# Mutating a nanobody against an allene oxide cyclase barrel-like protein

The starting design was a 114-residue nanobody directed at an allene oxide cyclase barrel-like domain-containing protein from Streptomycetaceae. Every structure and binding effect described here was computed, not measured.

Target sequence: MSGDANTEISFNGLKEISHIEMHLPESGKEGPGTTVTFYCELLDADGRQIGKTVEGFGQVYLDPADKRVKELVTATDELADGSIFWTGVIDIESIIKGEPQIARAFGTSGRYRGKVGTRSLTIVGREDATTTVFTTEISLTD

Starting nanobody: QVQLVESGGGLVQAEGSLRLSCLVSGDYFLPYFMGWYRQAPGKQREFVARIRGNGKIDYADSVRGRFTISKDNSKKTLYLQMGSLQPEDTAVYYCRLLSLRDYWGQGTQVTVSS

Here is the predicted structure of the unmutated complex.
């Protein structure tokens, strides 16, 4: 485990290019009941790819508590030095409006093993139904 | 089952004005944006204007200052007010709604005569 002298790891200002497939429910209605599969390229501030997001899966639902549409997301970031699993609930109206959404992050291998923290997503834009771009922050600690 | 129906196109003289409407019907999720695109004969479809989910409005440089996009959520209608029209604005104009899926209208013809 690297980091005996440094217990905190952060990635700031990552660009996440998310490639998305939507799977509507049998009713054909978009929204709640939709599932999403996705994968991403993760780029640093200089535009260099530092990793990828794999096994992305999302489930869109209507939250009965507040009547807002949410997406439960799970995925794994594969980086040169190891992997980070993350999961969270995205408020879809909030993310569309530019509010950061925060997921929980768990280092699962390599440099990140045993560390926990957050992975945030803030929308940069979506130009078509297949691709969304985010700014992403990752913060892990022991 | 989402349908977008444009109206308001037609023939107009140069320097004239025209207002396009796009009525949205059916069940859709919250839009990432709603917008207008156009396609002149023999050319690729091009962006004209859009209203994003955060309220930000974008215009193509060729129409900035002459066209105004707006919407009325109670009427589920998107508008494009087109002023100072020139022959180069002649095209089929399409309404677009990007939600979880990408929806397009059938288009309305705008013809600007000199």
């Amino acid at each position: 485990m690297s980091g005996d002298a440094n217990t905190e790891i952060s990635f700031n200002g990552l660009k996440e290019i998310s490639h998305i497939e939507m799977h509507l429910p049998e009713s054909g209605k978009e929204g709640p009941g939709t599932t999403v599969t996705f994968y991403c390229e993760l780029l640093d501030a200089d535009g260099r790819q530092i990793g990828k997001t794999v096994e992305g899966f999302g489930q869109v639902y209507l939250d009965p508590a507040d009547k807002r549409v949410k997406e439960l997301v799970t995925a794994t970031d594969e980086l040169a030095d190891g992997s980070i699993f993350w999961t969270g609930v995205i408020d879809i109206e909030s993310i569309i409006k530019g509010e950061p959404q925060i997921a929980r992050a768990f280092g699962t291998s390599g440099r990140y093993r045993g560390k926990v923290g957050t992975r945030s997503l803030t929308i940069v834009g979506r130009e078509d139904a297949t691709t969304t771009v985010f700014t992403t922050e990752i913060s892990l600690t022991d | 089952q989402v349908q977008l129906v444009e109206s308001g196109g037609g023939l107009v003289q140069a320097e004239g004005s025209l207002r396009l409407s796009c009525l949205v019907s059916g069940d859709y999720f919250l839009p990432y944006f709603m917008g207008w695109y156009r396609q002149a004969p023999g050319k690729q479809r091009e962006f004209v204007a859009r209203i994003r989910g955060n309220g930000k409005i974008d215009y193509a440089d060729s129409v900035r200052g002459r066209f105004t996009i707006s919407k009325d959520n109670s009427k589920k209608t998107l508008y494009l007010q087109m002023g100072s029209l020139q022959p180069e604005d002649t095209a089929v104009y399409y309404c677009r709604l990007l939600s979880l899926r990408d929806y397009w209208g059938q288009g309305t013809q705008v013809t600007v005569s000199s």

Residues are numbered sequentially along each chain, not by an antibody scheme. The binder's CDR3 lay against two target loops, with Ser99, Leu100 and Tyr103 hydrogen bonding to target Glu30, and Leu98 resting on target Arg126, Asp128 and Ala129. In CDR1, Phe29, Leu30 and Tyr32 touched the helix carrying target Ile92, Glu93 and Ile96. Salt bridges joined binder Asp27 to target Lys29 and binder Arg50 to target Glu127. Each round mutated the template, meaning the best design so far.

Round 1. For Tyr28His, the model expected binding to rise. This CDR1 tyrosine had only grazed target Glu30, whereas histidine packed against target Pro32 and Leu62. The smaller ring may have settled more easily there. This variant became the template.

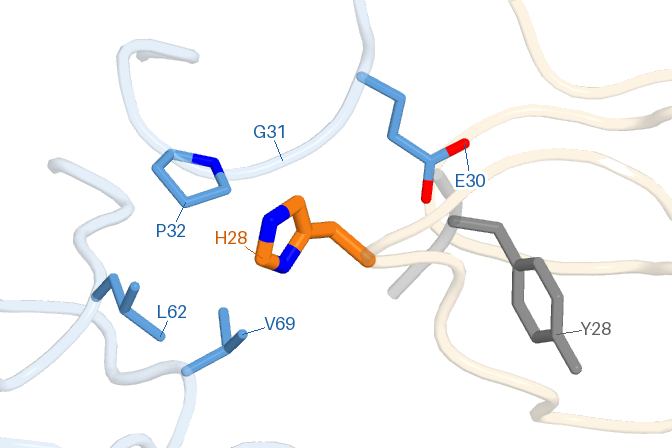
Tyr28His near target Glu30, Pro32 and Leu62, with the old binder laid onto the new pose, the old side chain gray, the new one orange and target residues blue. The close-ups each come from a single predicted structure, whose polar contacts are dashed; some don't hold up in repeat predictions, and the text doesn't count them.

Round 2. The binder received Leu98Arg + Leu100Arg, and the predicted outcome was a steep decline. In CDR3, Leu98 had covered target Arg126, Asp128 and Ala129, and Leu100 had packed on target Met22 and Glu30. The variant could not be placed reliably. Long, charged side chains may have suited these packing sites poorly, though neither was tested alone.

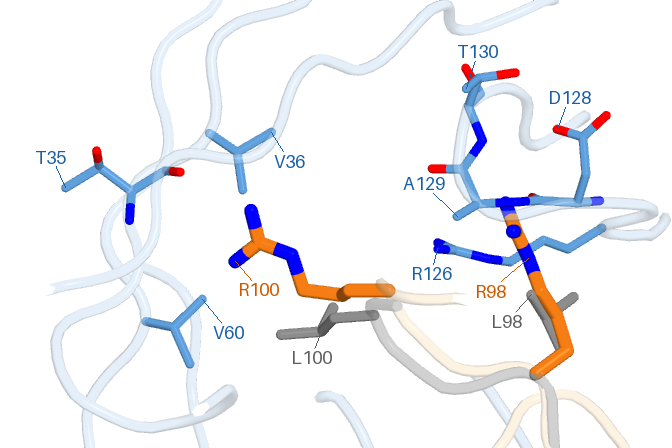
Leu98Arg + Leu100Arg laid onto the earlier pose, near target Val60, Arg126 and Asp128.

Round 3. Tyr32Met was predicted to be highly detrimental to binding. Methionine touched the same target residues as the CDR1 tyrosine: Ile96, Ile123 and Arg126. Elsewhere, binder Phe29 gained target Ile92, and binder Arg101 stopped packing on target Glu30. These small shifts did not explain so large a drop.

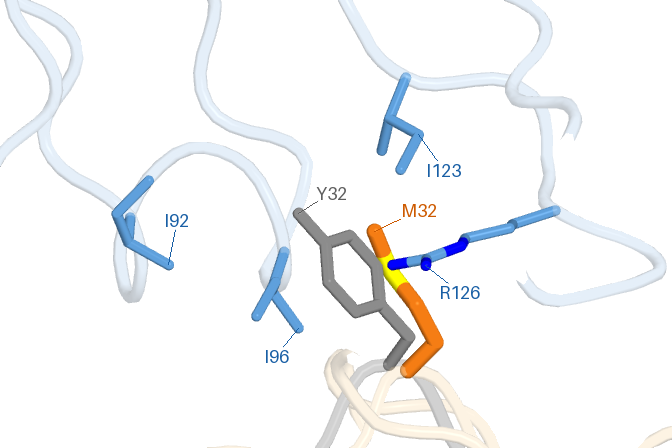
Tyr32Met beside target Ile96, Ile123 and Arg126.

Round 4. The model suggested that Leu100Ile hindered recognition of the target. Isoleucine still packed on target Met22 and Glu30 and kept the backbone hydrogen bond to target Arg126, but lost the one to Glu30. Neighbouring binder Arg101 also lost its packing on Glu30. Branching close to the backbone may have disturbed the fit of CDR3.

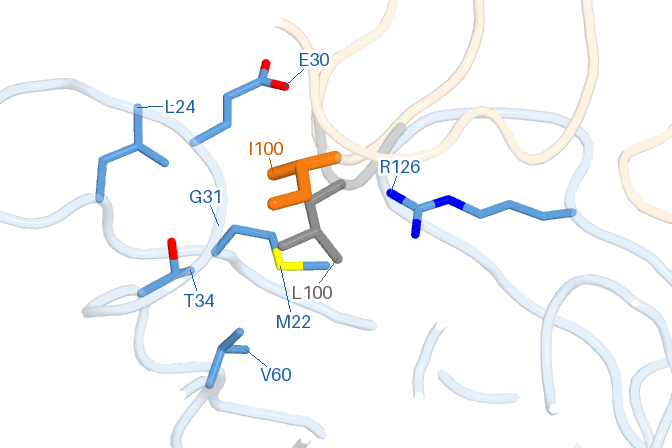
Leu100Ile among target Met22, Glu30 and Arg126.

Round 5. After Phe29Ser + Phe33Tyr + Arg101Ile, the modelled interface was plausibly much less stable. The two CDR1 phenylalanines had made only glancing contacts in this template, while Arg101 had packed on target Met22, Leu24 and Glu30 and hydrogen bonded to Glu30 through the backbone. No dependable pose emerged. Losing the arginine's packing may have mattered, but the mutations could not be separated.

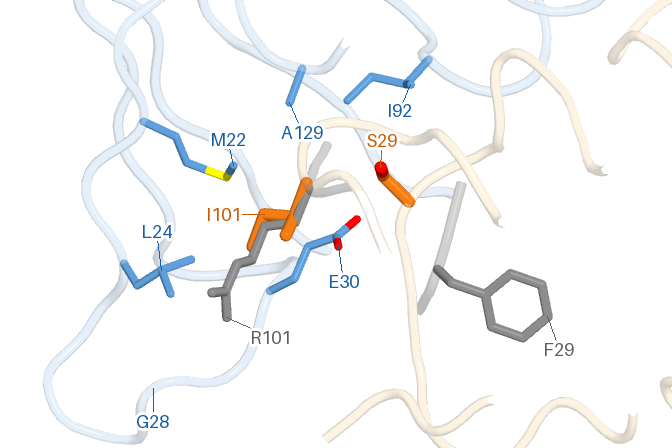
Phe29Ser and Arg101Ile laid onto the earlier pose, near target Met22, Leu24, Glu30 and Ile92.

Round 6. For Leu30Ile + Met34Thr + Leu100Phe, the model expected stronger binding. Binder Ile30 kept the leucine's contacts with target Val69 and Ile92 and added Glu93 and Ile96. Binder Phe100 retained both backbone hydrogen bonds and reached beyond target Met22 and Glu30 to Gly31, Thr34 and Val60, although binder Arg101 stopped packing on Glu30. Binder position 34 had no steady contact before or after. Broader nonpolar packing was a reasonable explanation, without singling out one mutation. All three entered the template.

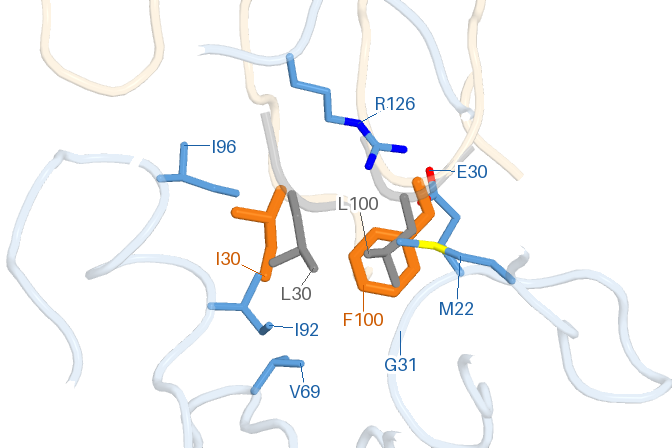
Leu30Ile and Leu100Phe near target Met22, Glu30, Val69, Ile92 and Ile96.

Round 7. The next mutation was Tyr32Glu, and predicted binding was essentially unchanged. Glutamate gave up target Ile123, still packed on Ile96 and Arg126, and formed a salt bridge with Arg126. Binder Phe29 gained contacts, while binder Ile30 and Arg96 lost some. The charge pairing may have offset the missing ring. The template kept tyrosine.

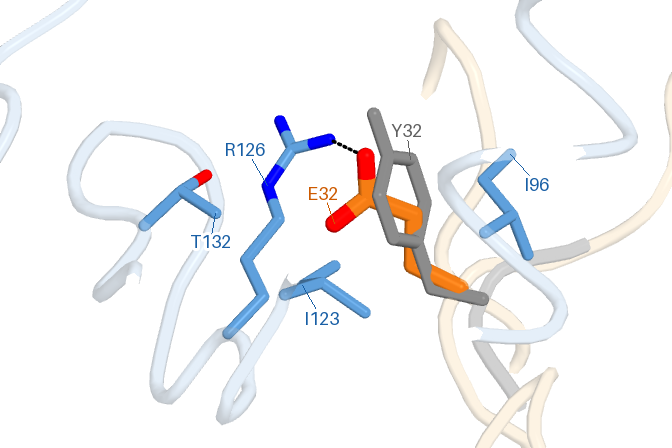
Tyr32Glu beside target Ile96, Ile123 and Arg126.

Round 8. Pro31Ala + Tyr32Ile + Phe100Tyr was predicted to be very harmful to binding. Binder Pro31 had only brushed target Ile96, but Tyr32 and Phe100 had both packed extensively, and the variant's placement was uncertain. Possible costs included a looser CDR1, the loss of a ring at position 32, and a hydroxyl pushed toward target Met22 and Val60.

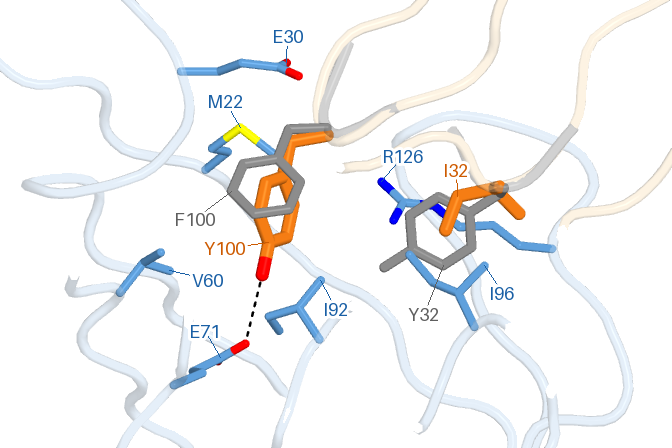
Tyr32Ile and Phe100Tyr near target Met22, Val60, Ile96 and Arg126.

Round 9. The model suggested that Phe29Trp + Arg50Gln + Asp102Glu greatly hindered recognition. Where phenylalanine had grazed target Glu30, tryptophan made a backbone hydrogen bond to it and packed on target Val69, but binder Ile30 lost Val69 and Ile92. In CDR2, neutral Gln50 gave up the salt bridge to target Glu127, and binder position 102 remained peripheral. The lost bridge was a plausible cause, though it was not isolated.

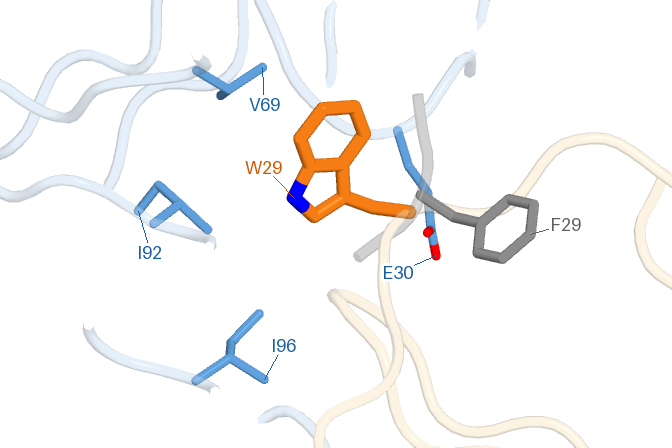
Phe29Trp near target Glu30, Val69 and Ile92.

Round 10. With Pro31Arg + Tyr32Asp, the predicted interface was likely far less stable. No trustworthy pose showed what replaced the tyrosine's packing on target Ile96, Ile123 and Arg126. Since glutamate had been tolerated at binder position 32, negative charge alone seemed an unlikely cause. Aspartate's shorter reach or the loss of proline's rigidity may have been responsible.

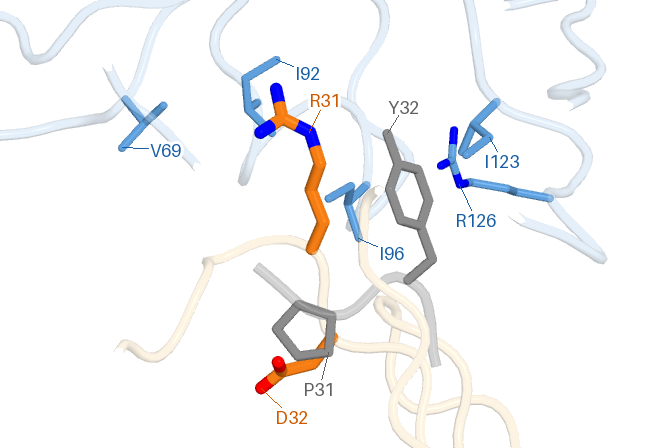
Pro31Arg + Tyr32Asp laid onto the earlier pose, near target Ile96, Ile123 and Arg126.

Round 11. For Tyr32Phe, the model expected binding to hold. The ring still packed on target Ile96, Ile123 and Arg126, suggesting that the hydroxyl was dispensable. Binder Phe29 took over target Val69 and Ile92 from Ile30, binder Arg52 gained a hydrogen bond to the backbone of target Val124, and binder Phe100 lost its bond to target Glu30. The template stayed as it was.

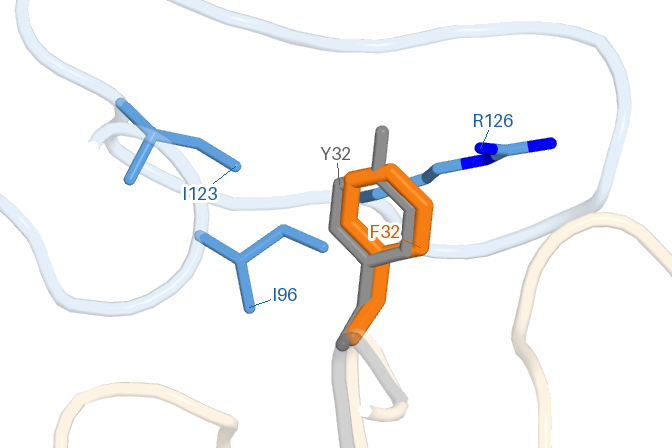
Tyr32Phe beside target Ile96, Ile123 and Arg126.

Round 12. The binder received His28Tyr + Arg52Leu, and the predicted outcome was an improvement. Both rings at position 28 only skimmed the target near Glu30. In CDR2, Arg52 had grazed target Val124, and leucine made no steady contact. Binder Phe29 replaced Ile30 on target Val69 and Ile92, and binder Tyr32 traded target Ile96 for Gly125. These contacts did not clearly explain the gain. Because round 1 had favored histidine, either the preference depended on context or Arg52Leu outweighed the reversal. Both mutations were carried forward.

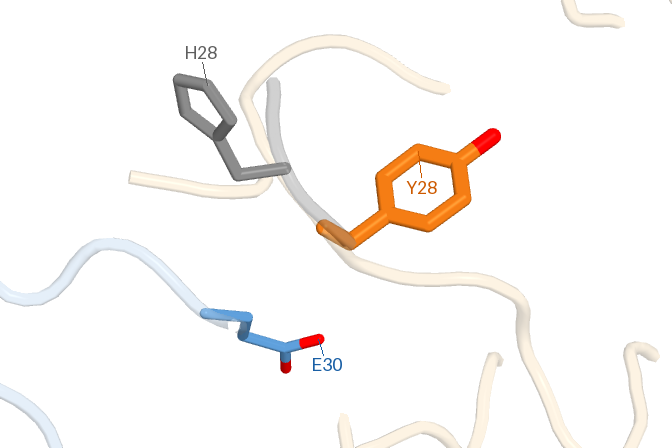
His28Tyr beside target Glu30, with the old binder laid onto the new pose.

Round 13. Tyr32Gln + Ser99Tyr was predicted to be severely detrimental to binding. Binder Tyr32 had packed on target Ile123, Gly125 and Arg126, while Ser99 had linked the two target loops by hydrogen bonding to Glu30 and, through the backbone, to Arg126. The variant had no reliable pose. A bulky ring may not have fitted the serine's place, and glutamine offered neither a ring nor a negative charge.

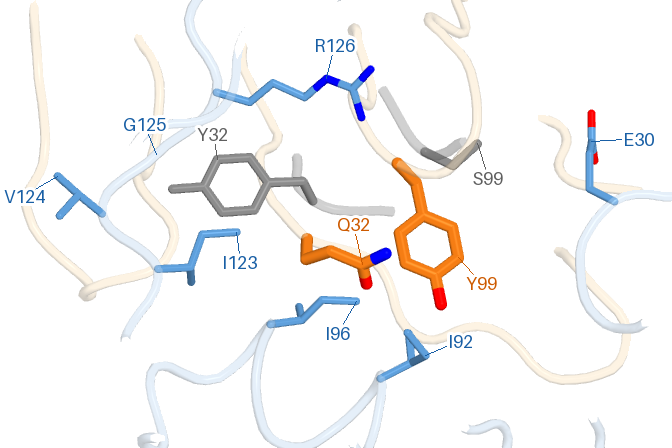
Tyr32Gln + Ser99Tyr near target Glu30, Ile123, Gly125 and Arg126.

Round 14. The model suggested that Pro31Leu + Phe100Trp sharply impaired recognition. Leucine, like proline, only brushed target Ile96. Tryptophan kept target Met22, Glu30, Thr34, Val60 and Ile92 but lost Leu24 and Gly31, and its backbone hydrogen bond moved from Glu30 to Arg126. CDR1 contacts shifted too. The larger ring may have overfilled the site, or CDR1 may have needed its proline.

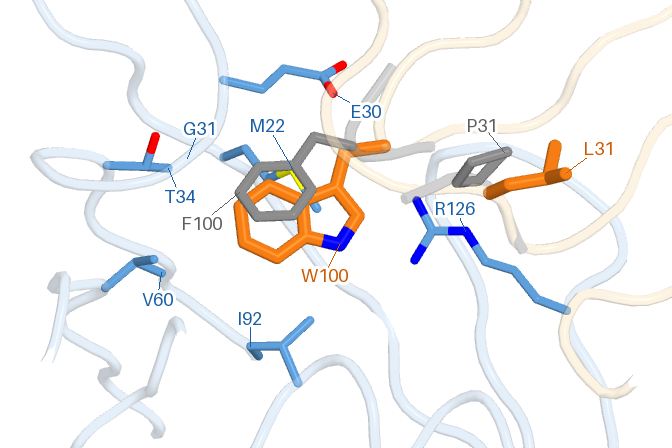
Pro31Leu + Phe100Trp near target Met22, Glu30, Val60 and Ile92.

Round 15. After Pro31Leu + Lys56Gly + Phe100Trp, the modelled interface was plausibly much weaker than the template's. Lys56, in CDR2, had made no steady target contact, and replacing it did not rescue the pair from round 14. The pose was too uncertain to interpret.

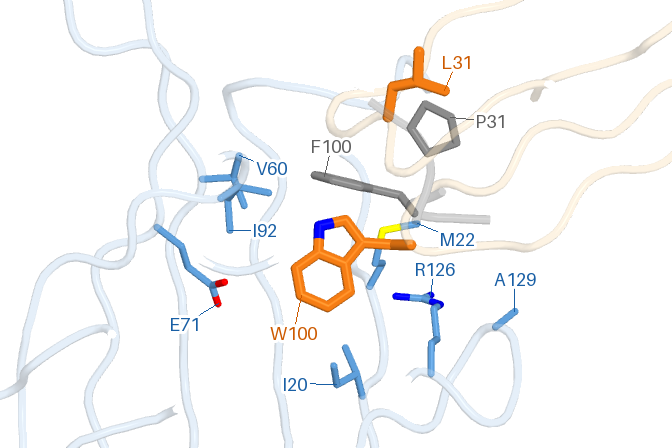
Pro31Leu and Phe100Trp near target Met22, Val60, Ile92 and Arg126.

The best design was the template from round 12, which differed from the start by Leu30Ile + Met34Thr + Arg52Leu + Leu100Phe. It was predicted to bind far better than the starting nanobody, with a confidently modelled interface.

Final nanobody: QVQLVESGGGLVQAEGSLRLSCLVSGDYFIPYFTGWYRQAPGKQREFVARILGNGKIDYADSVRGRFTISKDNSKKTLYLQMGSLQPEDTAVYYCRLLSFRDYWGQGTQVTVSS

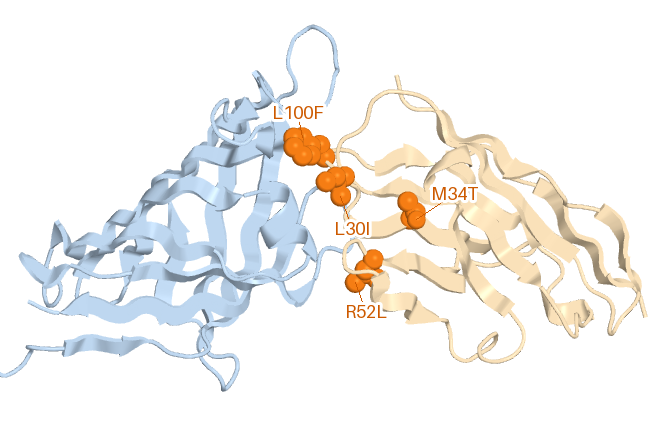
The final complex, with the target pale blue, the binder pale orange and side chains that differ from the start as orange spheres.

The predictions favored a CDR3 that bridged the target's Glu30 and Arg126 loops, with a small hydrogen-bonding serine at binder position 99, leucine at 98, and Arg101 and Tyr103 alongside. At position 100, the best design placed phenylalanine on the largely nonpolar patch around target Met22, Leu24, Val60 and Ile92. Isoleucine fared worse than leucine there, and arginine, tyrosine and tryptophan appeared only in much poorer combinations.

In CDR1, the predictions favored nonpolar residues at 29 and 30 against target Val69 and the helix. Position 32 accepted tyrosine or phenylalanine against target Ile123 and Arg126, or glutamate paired with Arg126, but not methionine. They also argued for keeping binder Arg50 opposite target Glu127 and for leaving binder Pro31 alone, although both were changed only alongside other mutations.